Designing a minibinder for an RNA polymerase sigma-70 factor

A leucine near the end of the target chain lies where the first and third helices of the starting binder, an 82-residue minibinder, both reach it. The target is an RNA polymerase sigma-70 factor from unclassified Fulvivirgaceae. All structures and binding outcomes here are computed predictions, not experimental measurements.

Target sequence: MTKETRHIKEFQLLLKVRRGDEKAFETLFDIYKDKVYAFSYKMLKSKDLADDITIEVFIKIWKNRASIQSGLAFQAYVFRITKNHIINFLNKASLDIKVQKQLATAANYYRSSTEEEIIYNDYLTLAEQAICQMPRQRRLVFRLKNEKGMSYEQIAAHLGVSKNTVKSHLTAATSHMRSIFNMYSDKTAMLMVLLFNDLFF

Starting binder: MSKSEKLKKILKLSRILVQIFFGDDENGSPDLQKLIRKFFELNNKLQNQYEKGENGEGVDEEDYEEFKELMKELFEEFLKRL

That leucine is the target's L199, on a helix rich in nonpolar side chains. Each candidate mutates the baseline, meaning the best binder so far, and its mutations are kept only if it ranks better.

Q: The binder's L17, in helix 1, rests against target L191. What does L17V do?

A: It ranks worse. Valine still meets L191 and adds target M192, but binder F21 and F78 both lose target M183. A shorter, beta-branched side chain may fit this helical position less well.

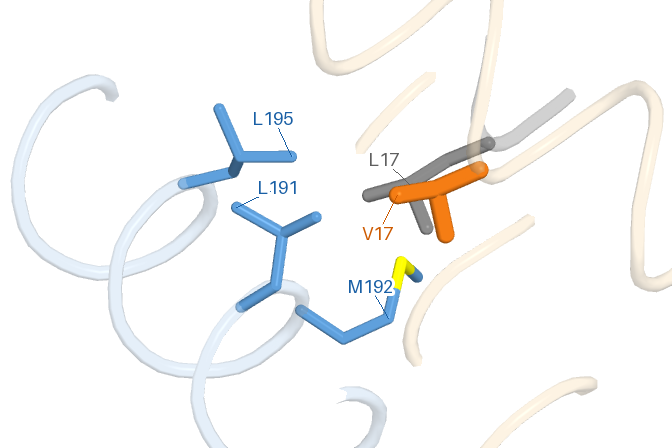
L17V, with the old side chain in gray, the new one in orange, and target L191, M192 and L195 in blue. These views use one predicted model apiece and draw its polar contacts as dashes; some don't hold up in repeat predictions, and the text doesn't count them.

Q: R15, in helix 1, lies against target N146 and hydrogen bonds to its backbone. How does R15A fare?

A: The ranking is about the same. Alanine only grazes N146, while binder F40 and N44 gain contact with target N146 and K148, respectively. These gains may offset whatever the arginine supplies.

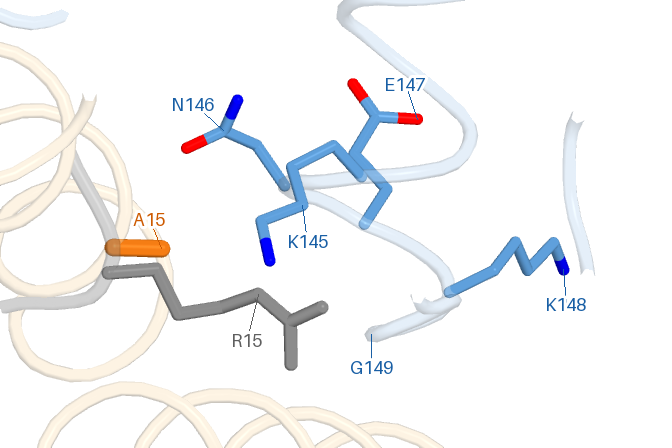
R15A beside the target stretch from K145 to G149.

Q: F75, in helix 3, sits against target M192 and F196. What follows when F75Y adds a hydroxyl?

A: The calculation disfavors it. Tyrosine keeps both partners, but binder F21 and F78 part from target M183. The hydroxyl is probably costly in a nonpolar patch where it gains no hydrogen bond.

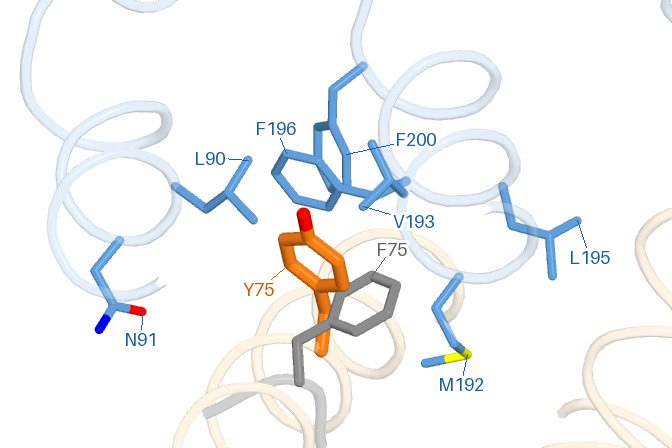
F75Y with target M192, V193, F196 and their neighbors.

Q: K6, in helix 1, forms salt bridges with target E116 and D198. What is the effect of K6N?

A: The modelled interface deteriorates. Asparagine scarcely reaches either acid, and both bridges disappear. Lysine's length and positive charge appear to suit the space between these carboxylates.

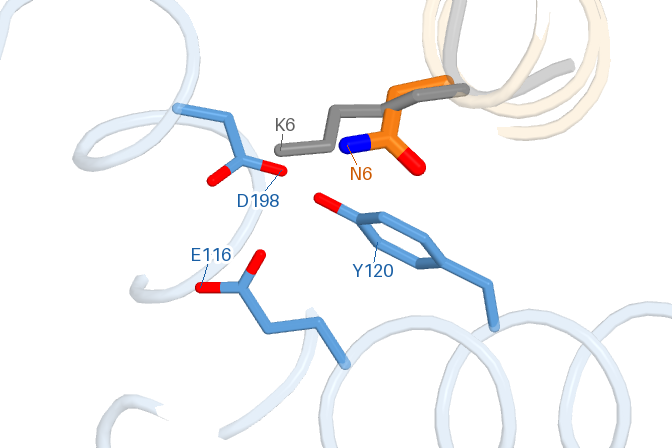
K6N near target E116, Y120 and D198, with the old binder laid onto the new pose.

Q: F21, in helix 1, contacts target M183 and T188. Where does F21Y rank?

A: It ranks worse than the baseline. Tyrosine keeps T188 and hydrogen bonds to target N182, but M183 loses contact with this position and with binder F78 and L82. The new bond seems not to repay the lost packing.

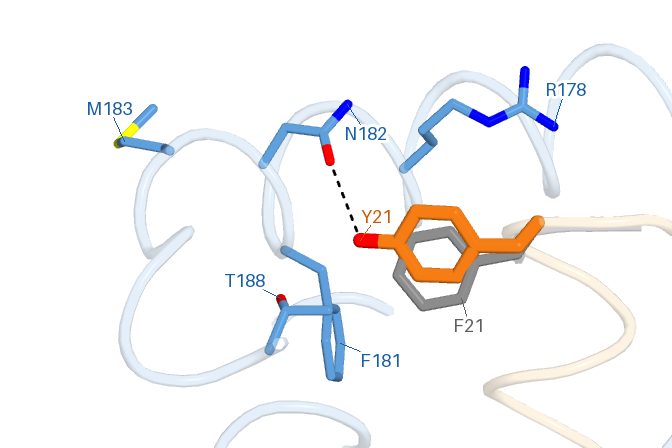
F21Y among target F181, N182, M183 and T188.

Q: E76, in helix 3, brushes target N91, and the terminal L82 touches target N84, M183 and Y184. What comes of E76A/L82N?

A: The calculation is essentially indifferent. A76 remains at the fringe of N91, and N82 retains only M183, suggesting that the lost terminal contacts contribute little in this pose.

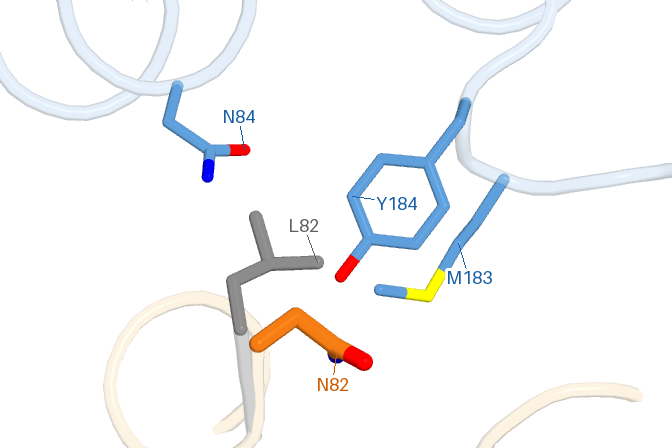
L82N with target N84, M183 and Y184.

Q: K68, in helix 3, lies along target L199 and hydrogen bonds to its backbone. How does K68F compare?

A: It ranks far worse. The ring still touches L199, but the hydrogen bond is gone, the pose shifts, and binder L79 and L82 lose contacts around target N84 to N91. A rigid ring may be a poor substitute for a flexible chain with a polar tip.

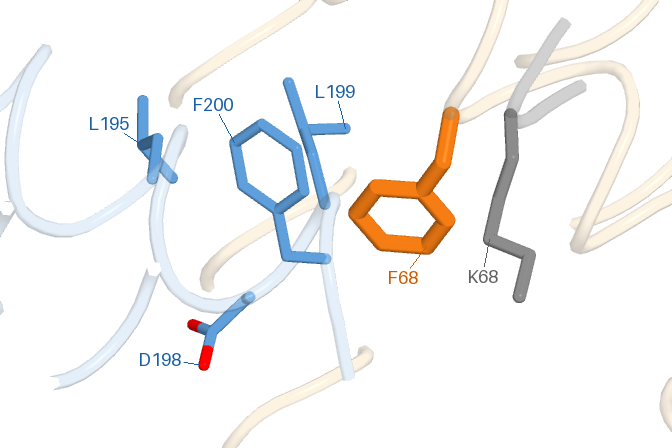
K68F beside target L195, D198, L199 and F200.

Q: The binder's terminal M1 touches target E116, E117 and Y120, while its F21 meets target M183 and T188. What does M1Y/F21V do?

A: The pair is predicted to destabilize the complex. Y1 keeps only E117, V21 keeps only M183, and binder K6 loses its salt bridge to target D198. Either mutation could be responsible.

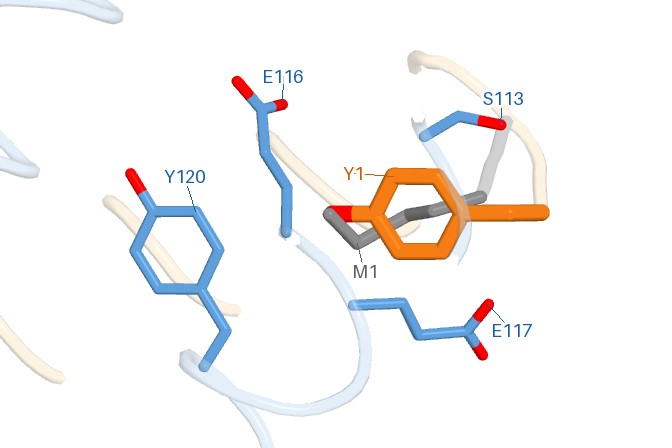
M1Y near target S113, E116, E117 and Y120.

Q: What happens when R15Y replaces the arginine bonded to the backbone of target N146?

A: The modelled interface deteriorates sharply. Tyrosine touches N146 without the bond, and binder K12 loses target L124. Alanine gives up the same bond harmlessly, so the ring's bulk is the likelier problem.

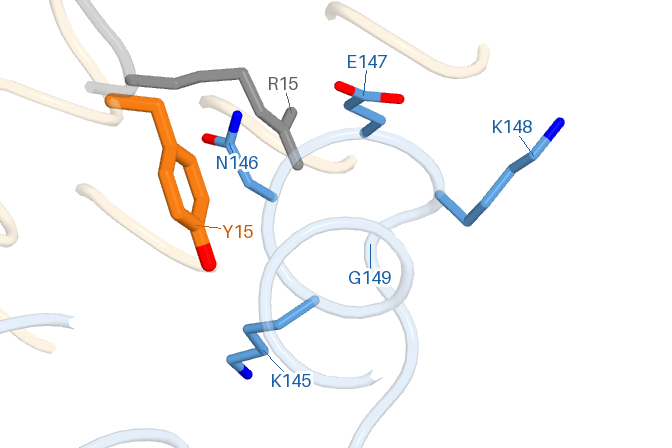
R15Y alongside target K145, N146, E147 and K148.

Q: And what if R15P puts proline in place of that arginine, against target N146?

A: This candidate ranks better and becomes the baseline. Proline rests on N146, as does binder F40, while binder F21 reaches target M192. Proline often disrupts helices, but here its compact ring may supply packing that alanine lacks, without tyrosine's bulk.

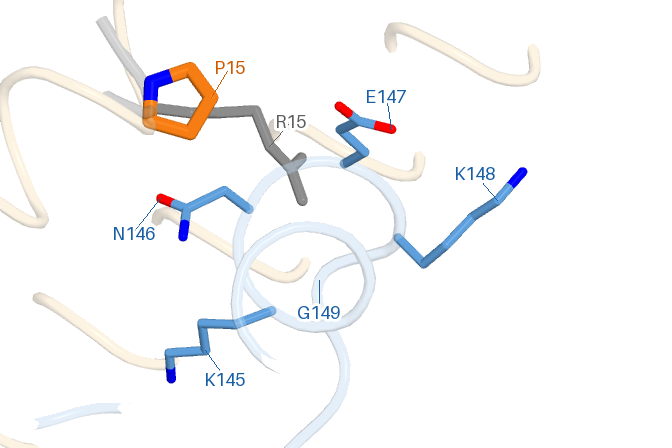
R15P facing target N146 and its neighbors from K145 to G149.

Q: L79, in helix 3, now touches target I87, N88 and N91. How does L79F fare?

A: The ranking hardly moves, so leucine stays. Phenylalanine keeps I87 and N91 but not N88. The spot seems to accept a larger hydrophobic group without rewarding it.

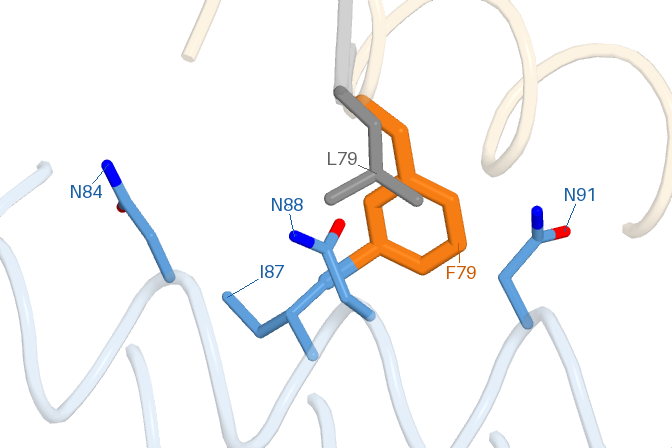
L79F with target N84, I87, N88 and N91.

Q: In helix 3, K68 contacts target L199 and F75 contacts target M192. What is the result of K68N/F75Q?

A: It is disfavored by the calculation. The pose shifts, N68 only skims target L199 and F200, and binder Q75 trades M192 for target F196. Smaller, polar side chains probably cover this greasy helix poorly, though their effects cannot be separated.

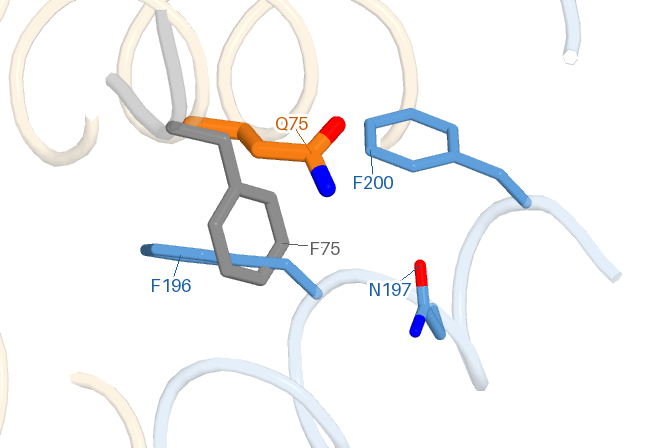
F75Q near target F196, N197 and F200, with the old binder laid onto the new pose.

Q: Q47, in helix 2, makes only glancing contact with target N146 and E147. What does Q47R bring?

A: The modelled interface improves, and R47 joins P15 in the baseline. Arginine lies against E147, while binder Y64 gains target L199. Its reach and positive charge plausibly suit the glutamate, although no salt bridge is modelled.

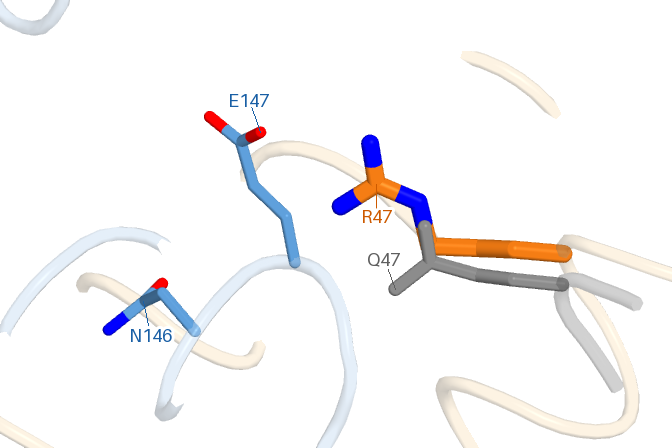
Q47R beside target N146 and E147.

Q: Binder M1 touches target E116, E117 and Y120 and makes a backbone hydrogen bond to target S113. L17 nestles among target L191, M192 and L195. How does M1I/L17Q rank?

A: It ranks worse. I1 keeps S113 and E117 but loses E116 and Y120, while Q17 retains leucine's neighbors. The cost could come from an amide in nonpolar surroundings, from the lost contacts at position 1, or from both.

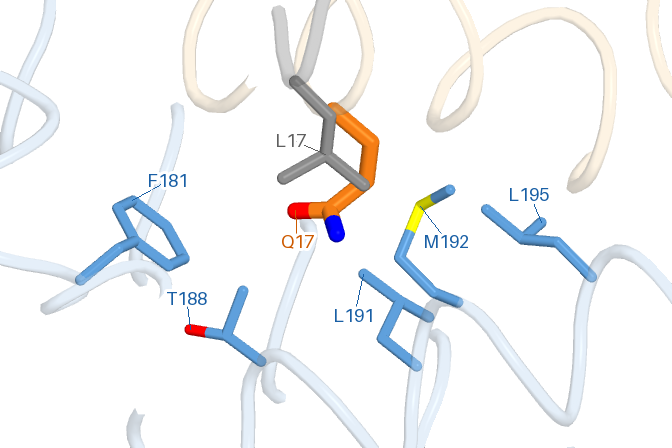
L17Q among target F181, L191, M192 and L195.

Q: In helix 1, L13 lies against target Y120, Y123 and L124, and F21 against target T188. What follows from L13M/F21Y?

A: The candidate is about level with the baseline. M13 leaves Y120 and adds target F181, L191 and L195, while Y21 hydrogen bonds to the backbones of target M183 and A189. Since F21Y alone is disfavored in the starting binder, methionine may be compensating, or tyrosine may fit this baseline better.

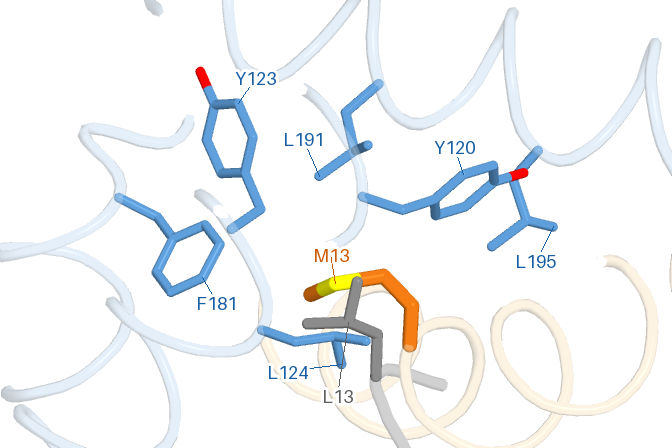
L13M with target Y120, Y123, L124, F181, L191 and L195.

Q: What does L17M do to the leucine's seat among target L191, M192 and L195?

A: Predicted stability is much the same, and leucine stays. Methionine exchanges M192 for target F181. Taken with the valine result, this suggests that the position suits a nonpolar side chain with roughly leucine's reach.

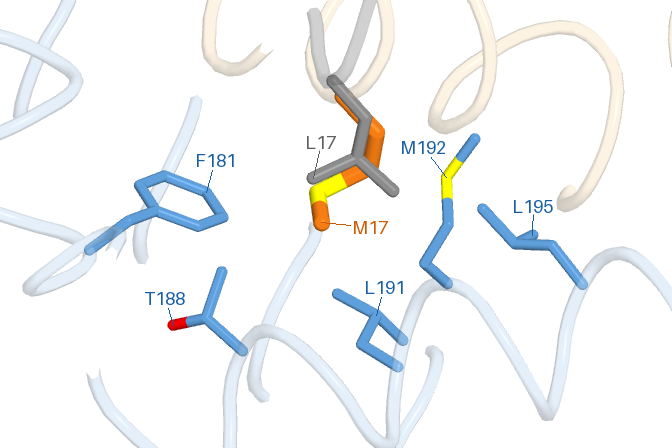
L17M surrounded by target F181, T188, L191, M192 and L195.

Q: N44, in helix 2, hydrogen bonds to the backbone of target K148, and M71, in helix 3, touches target L199. What comes of N44Q/M71F?

A: There is no clear change, so the pair is dropped. F71 spreads over target M192, L195, F196 and L199, while Q44 touches target K148 and G149 but loses the bond. A gain and a loss may be cancelling.

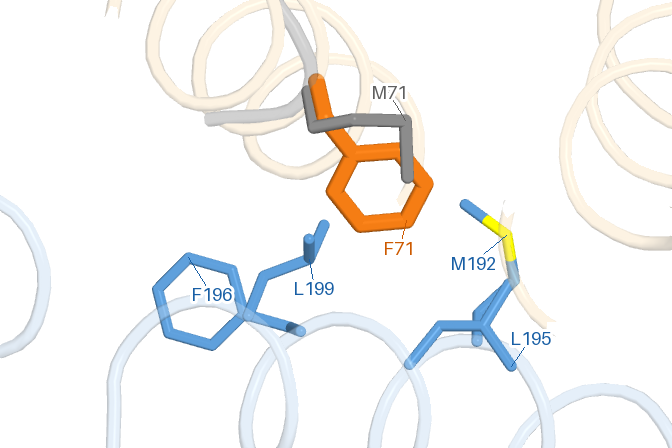
M71F with target M192, L195, F196 and L199, the old binder laid onto the new pose.

Q: M71 meets target L199, and its helix 3 neighbor K72 lies against target F196 and F200. How does M71F/K72A fare?

A: It is predicted to stabilize the complex and becomes the baseline. F71 again covers target M192, L195, F196 and L199, A72 keeps F196, and binder I16 and L17 gain target F181. Broader aromatic packing is a plausible cause, but removing a charge beside the target's rings may also help, and neither mutation is tested alone.

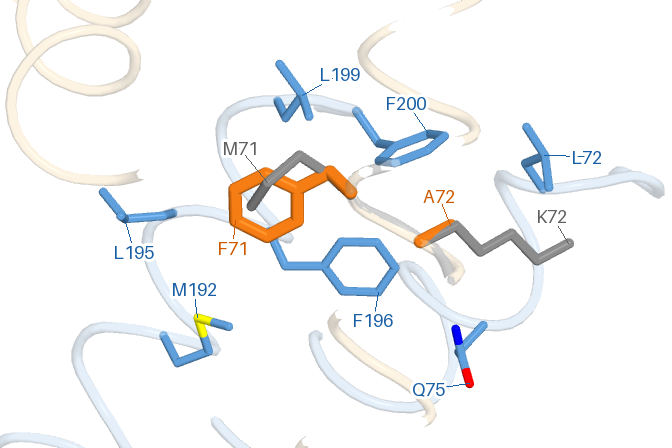
M71F/K72A near target M192, L195, F196, L199 and F200, with the old binder laid onto the new pose.

The best design overall carries R15P/Q47R/M71F/K72A. It ranks far better than the start, and its interface is predicted with confidence.

Final binder: MSKSEKLKKILKLSPILVQIFFGDDENGSPDLQKLIRKFFELNNKLRNQYEKGENGEGVDEEDYEEFKELFAELFEEFLKRL

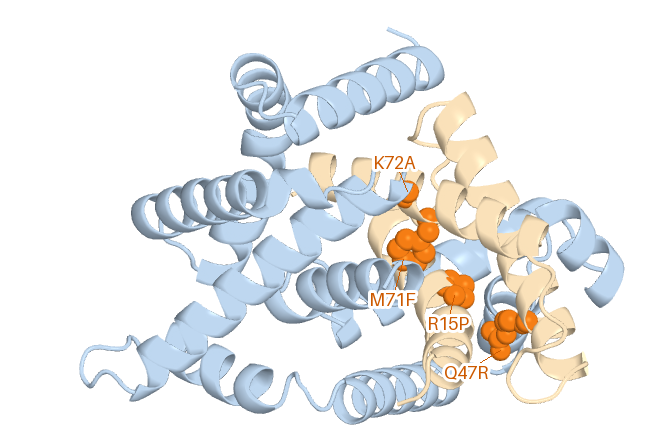
The whole final complex, with the target in pale blue, the binder in pale orange, and the side chains that differ from the start as orange spheres.

The predictions favor a binder that covers the target's hydrophobic stretch from L191 to F200 with nonpolar side chains: leucine or methionine at binder position 17, phenylalanine at 75, and phenylalanine at 71 paired with alanine at 72. Binder L13, I20 and F21 extend this surface toward target Y123, F181 and M183. The end of the binder is a less certain guide, since its L79 and L82 have different partners in the final model, including target K35 and F39.

Around that core, the calculation favors a long positive side chain at binder position 6, between target E116 and D198, arginine at 47 beside target E147, and compact proline at 15 against target N146. Flexible lysine at 68 is worth keeping beside target L199. The predictions argue most strongly against tyrosine at 15 and phenylalanine at 68. They also discourage shortening binder K6 or L17, and adding a hydroxyl to F21 or F75 as a lone change.